User: The target is a DUF2188 domain-containing protein from Pseudomonas.

Target sequence: MNVYSILKTSSGWGLYRSGSQRAKLEAQAKEDIVRMSAEILIKETASVRIFSADGSFQELRFKEGKLCS

Starting nanobody, numbered sequentially along the chain: QVQLVESGGGSVQPGESLRLSCQASGRTSDLDSIAWYRQAPGKQRELVARISSTNIKLYGDSAWGRFTISRDNTRNTVYLQMTSLNVEDTAVYYCNGRIIYRTRPIRTIDYWGRGTQVTVSS

Backbone model:
């Protein structure tokens, strides 16, 4: 299971894999990151930790991956 | 119709940097995104990075942390800044333009450039 975080950055927001300081997805608006993360992670079983702009933990979402081959 | 022309490819040594450019022309206002893909010999074409019309950026695993995609809307040009290059980055890099029709089902149309060669060798 992959673990991701949605974090505020200096230029907007980013989706990060756990243990990485580099964004997989970048956008200015948090709403865009949340929406697009669901789309790009559709094939993965993953948890997504969502943080507030001040860096505090806000919410955990669990995504169940779809089996496609 | 949309035309995409890549430039900036070449030969470099490991650890060096290179910037690729993709200039779009034609009906570019219809594009939902512009992206860079690459294909190394014997491998499948893979996404390197994509930038949407609203500046949402997506990076493929191979580009993660080393490459940056950006756009200059006044020139209809998308850039791929590549840093810390290694021999595994040797490939033909293709510019892609995509139109998404949000019909049921969703339809996409892809336009491709001819590609530009990037070679990393010591």
């Amino acid at each position: 299971m992959n673990v991701y975080s949605i974090l505020k950055t200096s230029s907007g927001w980013g989706l990060y894999r756990s243990g990485s300081q580099r964004a997989k997805l970048e956008a200015q608006a948090k709403e865009d990151i949340v929406r697009m993360s669901a789309e790009i992670l559709i094939k993965e079983t993953a948890s997504v930790r969502i943080f507030s702009a001040d860096g505090s933990f806000q919410e955990l979402r669990f995504k169940e991956g779809k089996l496609c081959s | 119709q949309v035309q995409l022309v890549e430039s900036g490819g070449g030969s470099v040594q490991p650890g060096e940097s290179l910037r690729l450019s993709c200039q779009a022309s034609g009906r570019t206002s219809d594009l939902d995104s512009i992206a860079w893909y690459r294909q190394a010999p014997g491998k499948q074409r893979e996404l390197v990075a994509r930038i949407s019309s609203t500046n949402i950026k997506l990076y493929g695993d191979s580009a993660w942390g080393r490459f940056t995609i950006s756009r200059d809307n006044t020139r209809n040009t998308v850039y791929l800044q590549m840093t810390s290059l290694n021999v595994e980055d040797t490939a033909v890099y293709y510019c892609n333009g995509r139109i998404i029709y949000r019909t049921r089902p969703i339809r996409t149309i892809d336009y491709w450039g001819r590609g530009t060669q990037v070679t990393v060798s010591s």

All structures and binding effects here are computed rather than measured.

The first step is L58W, in the nanobody's CDR2. What does it do?

Model: Leu58 rests against the target's Lys24, Leu25 and Ile40. With tryptophan there, the design ranks far lower, and no reliable binding arrangement emerges. The large, rigid ring probably cannot fit the space that leucine occupies. The starting design remains the template, the best so far, on which the next step builds.

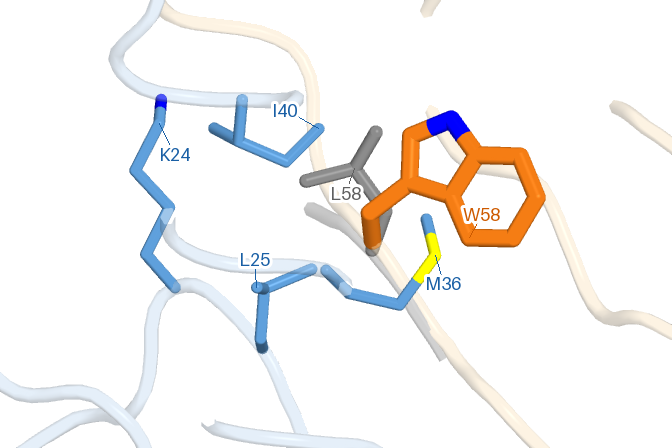
L58W near target Lys24, Leu25, Met36 and Ile40, with the old side chain gray, the new one orange and target residues blue. These views use one predicted model apiece and draw its polar contacts as dashes; some don't hold up in repeat predictions, and the text doesn't count them.

User: What about Y59H together with I106N?

Model: Tyr59, in CDR2, hydrogen-bonds to the target's Lys24, including backbone to backbone, and leans on Glu26. Ile106, in CDR3, has no lasting contact. The pair is predicted to bind more tightly and becomes the template. His59 keeps the bonds to Lys24 and adds one to Glu26, while Asn106 stays free and Leu58 loses touch with Ile40. The new hydrogen bond is a plausible cause, though this step cannot separate the mutations.

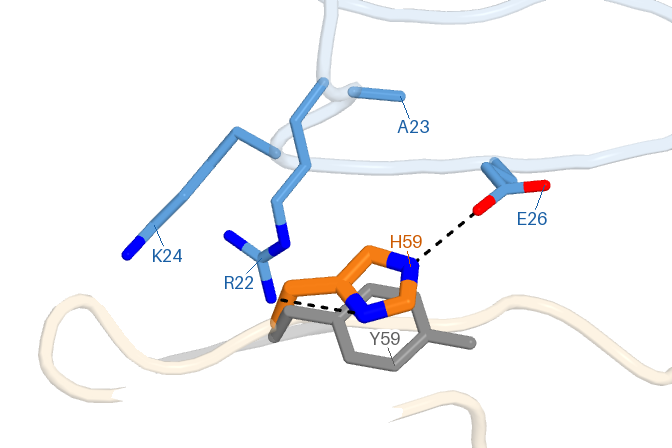
Y59H beside target Arg22, Ala23, Lys24 and Glu26.

User: How does I56L fare?

Model: Ile56, in CDR2, sits against Ala27 on a target strand and Asp32 and Met36 on a helix. The swap is expected to hurt badly, leaving no dependable model of the complex. Leucine is the same size but branches farther from the backbone, which may put bulk where this spot has little room.

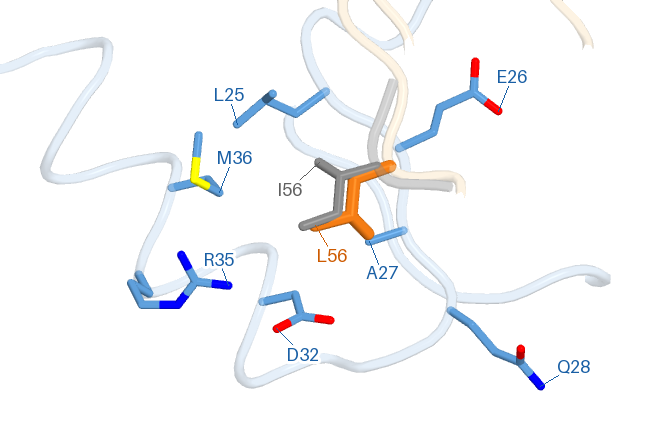
I56L laid onto the template's pose, near target Ala27, Asp32 and Met36.

User: And I34T, H59Y, I99T and T103G in combination?

Model: Only His59 has steady target contacts, its bonds to Lys24 and Glu26. Ile34 is in CDR1, and Ile99 and Thr103 are in CDR3. This variant ranks lower. Tyr59 still holds Lys24 but merely touches Glu26, and the other three make no contact. The nanobody's Asp61 gains a salt bridge to Arg17, yet the lost hydrogen bond or changes within the loops may outweigh it.

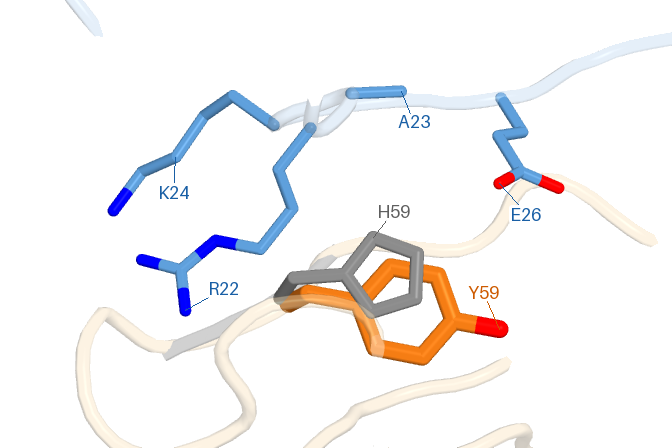
H59Y with target Arg22, Ala23, Lys24 and Glu26.

User: Suppose I34T, H59Y and I99T come with N106I instead.

Model: Again, only His59 engages the target, at Lys24 and Glu26. The set is predicted to destabilize the complex greatly, and no convincing pose is found. It amounts to the starting design with two isoleucines turned to threonine, so those residues may support the nanobody's own structure. Contacts do not explain why it does so much worse than the previous step.

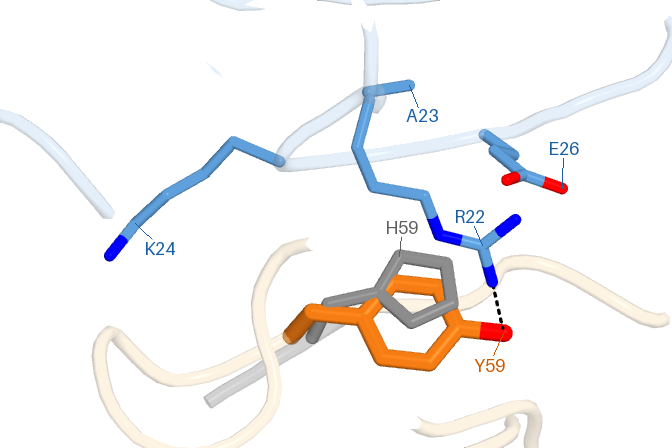
H59Y and the nearby target residues Arg22, Ala23, Lys24 and Glu26.

User: What happens with N55G, L58D, H59Y and T103G?

Model: In CDR2, Asn55 grazes the target's Glu26 and Ala27, Leu58 lies against Lys24 and Leu25, and His59 bonds to Lys24 and Glu26. Thr103 is free. Binding is predicted to be much weaker, with no trustworthy pose. Aspartate may bring its charge too close to a partly nonpolar surface, and glycines may loosen the loops, but no single mutation can be blamed.

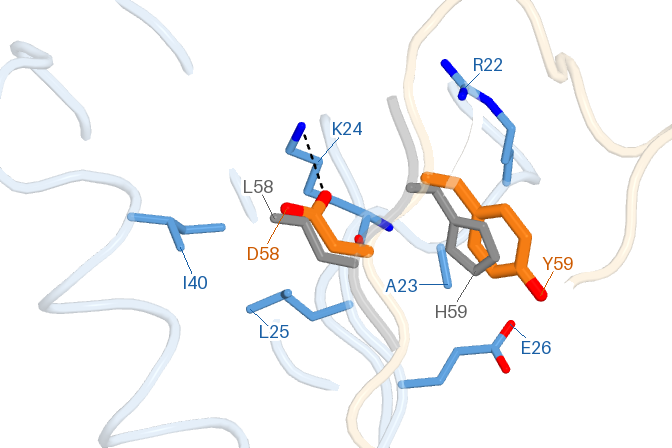
H59Y and L58D near target Lys24, Leu25, Glu26 and Ile40.

User: Next come S52G, K57R, L58E and R102W.

Model: Lys57 pairs its backbone with the target's Glu26, and Leu58 touches Lys24 and Leu25. Ser52 in CDR2 and Arg102 in CDR3 have no steady partners. The design ranks higher, and all four mutations enter the template.

Gly52 remains free, Arg57 keeps the backbone bond, and Glu58 lies along Leu25 and Ile40. Trp102 now covers Arg35, Met36 and Glu39 on the target helix. Elsewhere, the nanobody's Ile100 reaches Met36, Thr54 hydrogen-bonds to target Asp32, and Asp61 forms a salt bridge with Arg17. Bringing CDR3 onto the helix probably helps, though the credit belongs to the group.

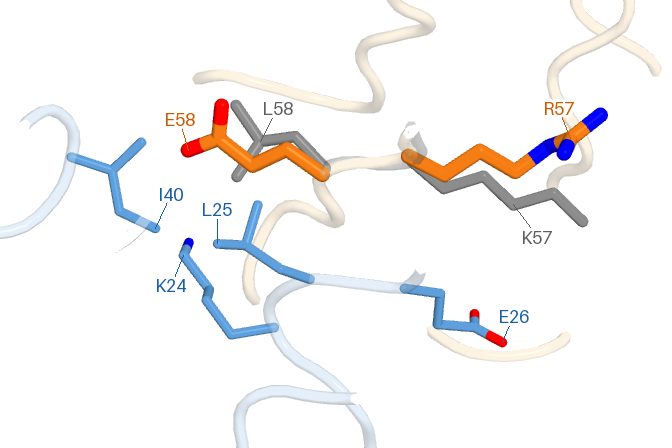
L58E and K57R alongside target Lys24, Leu25, Glu26 and Ile40.

User: What of R57K, E58L, H59Y and W102R?

Model: Arg57 bonds to the target's Glu26, Glu58 touches Leu25 and Ile40, His59 holds Lys24 and Glu26, and Trp102 covers Arg35, Met36 and Glu39. Restoring the original residues ranks far lower and yields no credible pose. Giving up the tryptophan's packing and the histidine's hydrogen bond together may be too costly.

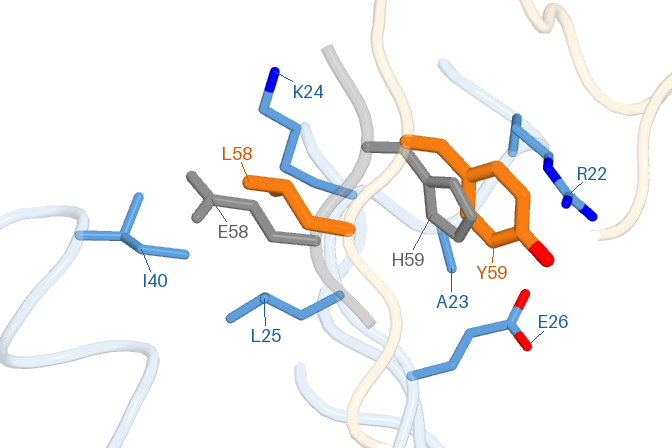
H59Y and E58L near target Lys24, Leu25, Glu26 and Ile40.

User: How about I56A on its own?

Model: Ile56 still contacts the target's Ala27, Asp32 and Met36. Alanine is predicted to stabilize the complex, and it joins the template. It keeps Ala27 and Met36 while the nanobody shifts position. Since leucine does poorly here, the likely lesson is that space is tight and a small side chain lets the surfaces settle together.

The nanobody's Arg50 now meets Met36, and Thr54 trades its hydrogen bond with target Asp32 for packing. Glu58 leaves Leu25 and takes over from Asp61 as the salt-bridge partner of Lys24. The nanobody's own Asp32 ends up near the like-charged Glu39.

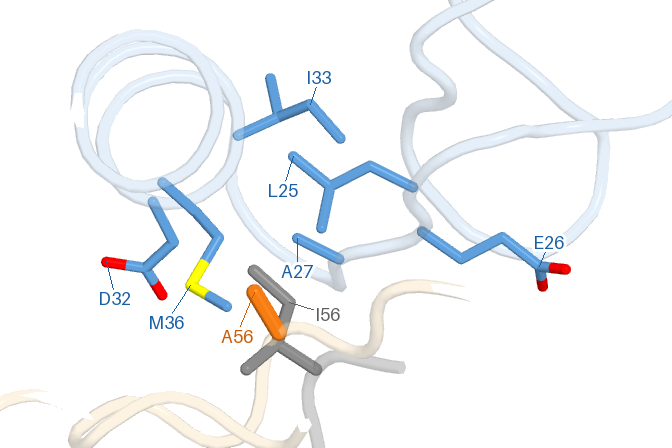
I56A among target Ala27, Asp32, Ile33 and Met36.

User: What do E58D and T108R do?

Model: Besides its salt bridge, Glu58 presses against the target's Lys24 and Ile40. Thr108, in CDR3, touches Ile42. The pair is expected to hurt considerably. Asp58 retains the salt bridge and Ile40, but Arg108 lies against Leu67 and near the positive Lys43. The pose moves, and the framework's Trp64 loses its hydrogen bond to the Ala23 backbone. The shorter acid, the new repulsion or both could be responsible.

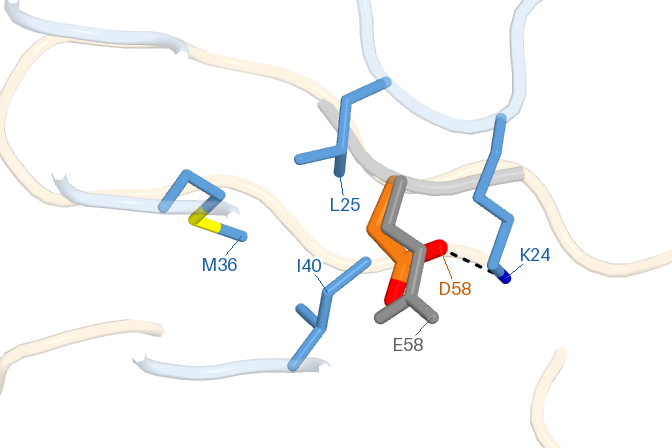
E58D with target Lys24, Leu25, Met36 and Ile40.

User: And R57K alone?

Model: Arg57 contacts the target through its backbone bond to Glu26. The variant ranks about the same, so the template keeps arginine. Lysine makes the same bond, as expected for a main-chain contact, and carries the same charge.

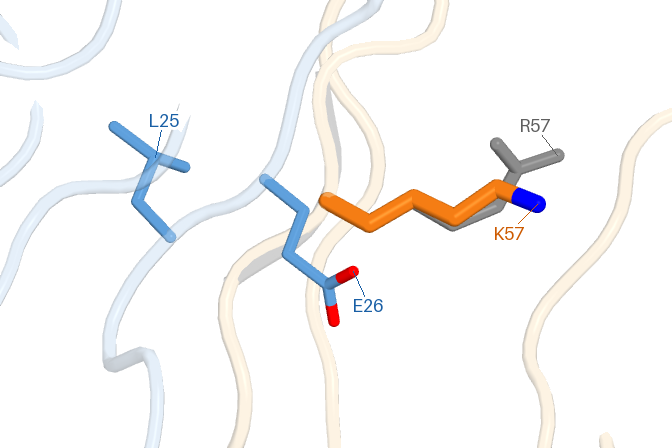
R57K next to target Leu25 and Glu26.

User: What about R57G with R107P?

Model: Arg57 has that bond to Glu26, whereas Arg107 in CDR3 has no stable partner. This design is predicted to bind far more weakly, and its placement on the target is uncertain. Glycine can form backbone bonds, but its flexibility may unsettle the paired strand. Proline could also distort CDR3.

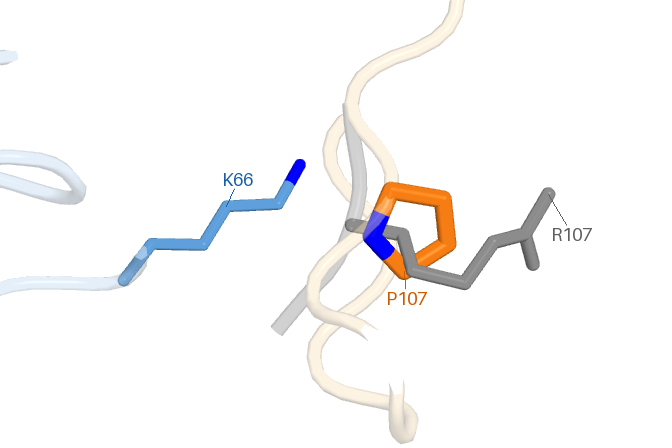
R107P laid onto the template's pose, with target Lys66.

User: How do D32R, N55K, H59W and R107E turn out?

Model: The nanobody's Asp32, in CDR1, is near the target's Glu39, and His59 holds Lys24 and Glu26. Asn55 and Arg107 are free. The combination ranks lower.

Arg32 forms a salt bridge with Glu39 but approaches the positive Arg35. Trp59 keeps the backbone pairing with Lys24 and a hydrogen bond to Glu26, yet loses the other Lys24 bond and the packing against Glu26. Lys55 and Glu107 touch nothing steadily, while Thr108 gains a bond to Lys43. The new repulsion and a poorer fit at 59 may outweigh the gains.

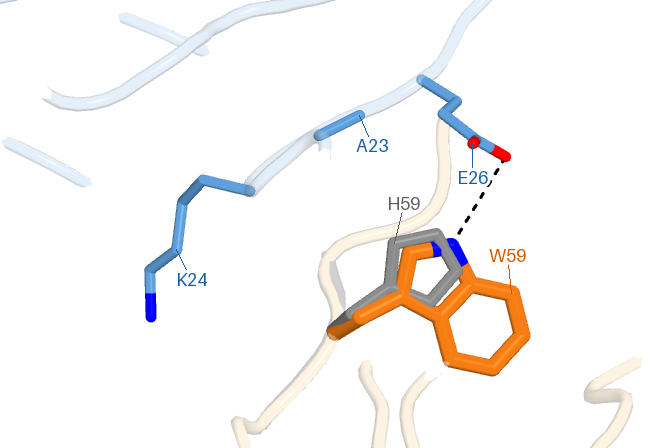
H59W beside target Ala23, Lys24 and Glu26.

User: What does D32N do?

Model: The nanobody's Asp32 faces the target's Glu39, acid to acid. Neutralizing it leaves predicted binding essentially unchanged, and the template stays as it is. Asn32 only brushes Glu39. The repulsion is probably mild, perhaps screened by water.

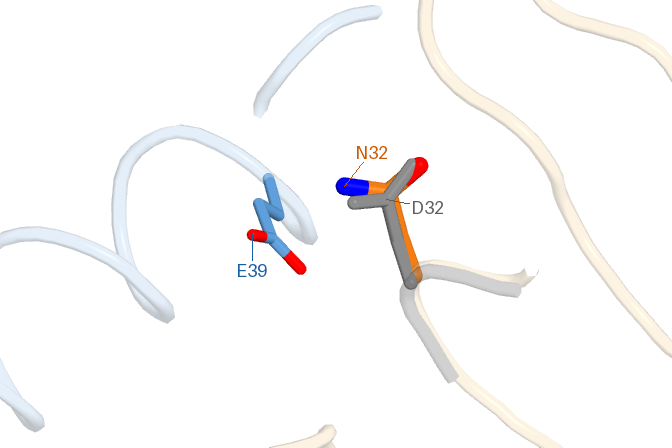
D32N opposite target Glu39.

User: And N55K with E58M?

Model: Asn55 has no steady contact, while Glu58 touches the target's Ile40 and forms the salt bridge with Lys24. These mutations are predicted to destabilize the complex markedly. Lys55 skims Glu26, and Met58 nestles against Lys24, Leu25 and Ile40 but cannot make a salt bridge. His59 also loses its bonds to Lys24. New polar contacts from the nanobody's Ser33, Thr54 and Asp61 do not compensate, suggesting that the hold on Lys24 matters more.

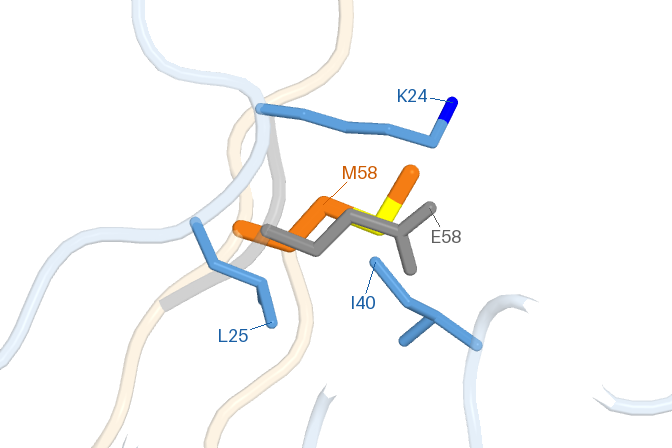
E58M against target Lys24, Leu25 and Ile40.

User: What follows from D32I, E58L, H59R and W102L?

Model: The nanobody's Asp32 is near target Glu39, Glu58 engages Lys24 and Ile40, and His59 binds Lys24 and Glu26. In the template's pose, Trp102 covers Ala38, Glu39 and Ile42. The variant ranks far lower, without a well-defined complex. It removes a salt-bridge partner, puts a positive charge near Lys24 and shrinks the side chain on the helix, any of which could contribute.

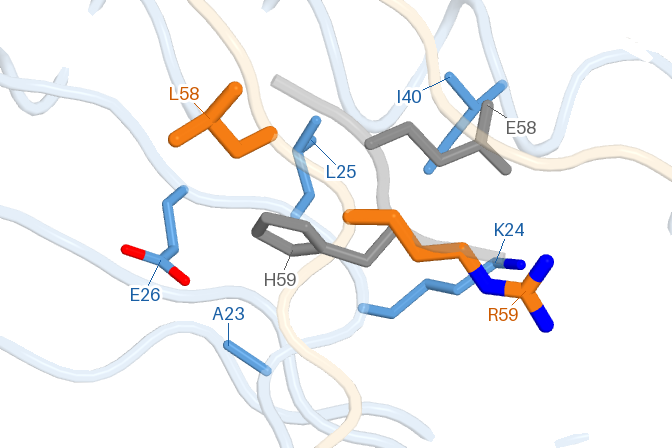
E58L and H59R laid onto the template's pose, near target Lys24, Leu25, Glu26 and Ile40.

User: And H59Y by itself?

Model: His59 hydrogen-bonds to the target's Lys24 and Glu26 and also rests against Glu26. Tyrosine is expected to hurt, so histidine stays. Tyr59 makes only glancing contact with Lys24, and Asp61 loses its salt bridge to Arg17. This isolates position 59, where the compact histidine seems able to bond to Glu26 without disturbing the strand pairing.

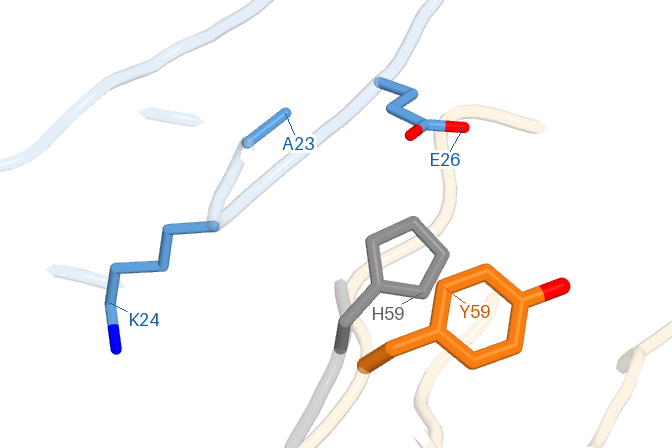
H59Y with target Ala23, Lys24 and Glu26.

User: Which design is best overall, and what does this target want from a binder?

Model: The best carries S52G, I56A, K57R, L58E, Y59H, R102W and I106N. It ranks far higher than the start, with a confidently predicted interface.

Final sequence: QVQLVESGGGSVQPGESLRLSCQASGRTSDLDSIAWYRQAPGKQRELVARIGSTNAREHGDSAWGRFTISRDNTRNTVYLQMTSLNVEDTAVYYCNGRIIYWTRPNRTIDYWGRGTQVTVSS

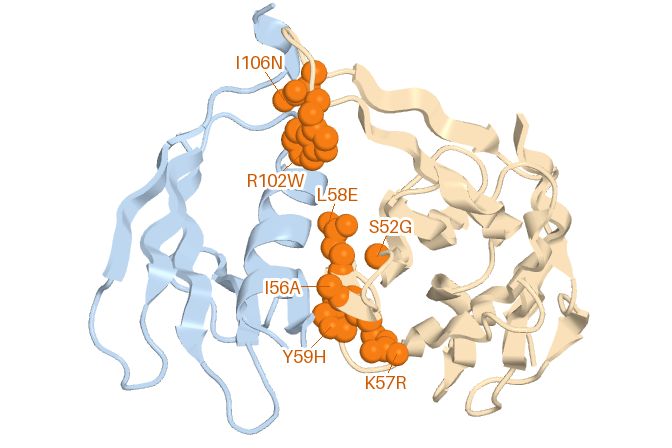
The whole final complex, with the target pale blue, the nanobody pale orange and side chains that differ from the start as orange spheres.

The predictions favor a CDR2 that pairs its backbone with the target strand at Lys24 and Glu26. Position 56 does best with a small alanine against Ala27 and Met36, and position 57 accepts arginine or lysine. Glutamate suits 58, apparently being long enough to lie against Ile40 while forming a salt bridge with Lys24, although it is never changed alone. Histidine is preferred at 59 for bonding to Glu26.

Beside this core, the framework's Asp61 pairs with target Arg17, and Trp64 meets Arg22 and Ala23. CDR3 covers the target helix and the loop after it, with the broad ring of Trp102 on Ala38, Glu39 and Ile42, supported by Ile100, Asn106 and Thr108.

The clearest substitutions to avoid are leucine at 56, tryptophan at 58 and tyrosine at 59. Glycine at 57, aspartate or methionine at 58, proline at 107 and arginine at 108 are suspect, but appear only in combinations. Removing the charge at nanobody position 32 brings no predicted gain, and extra contacts elsewhere are not expected to make up for a disrupted CDR2 strand.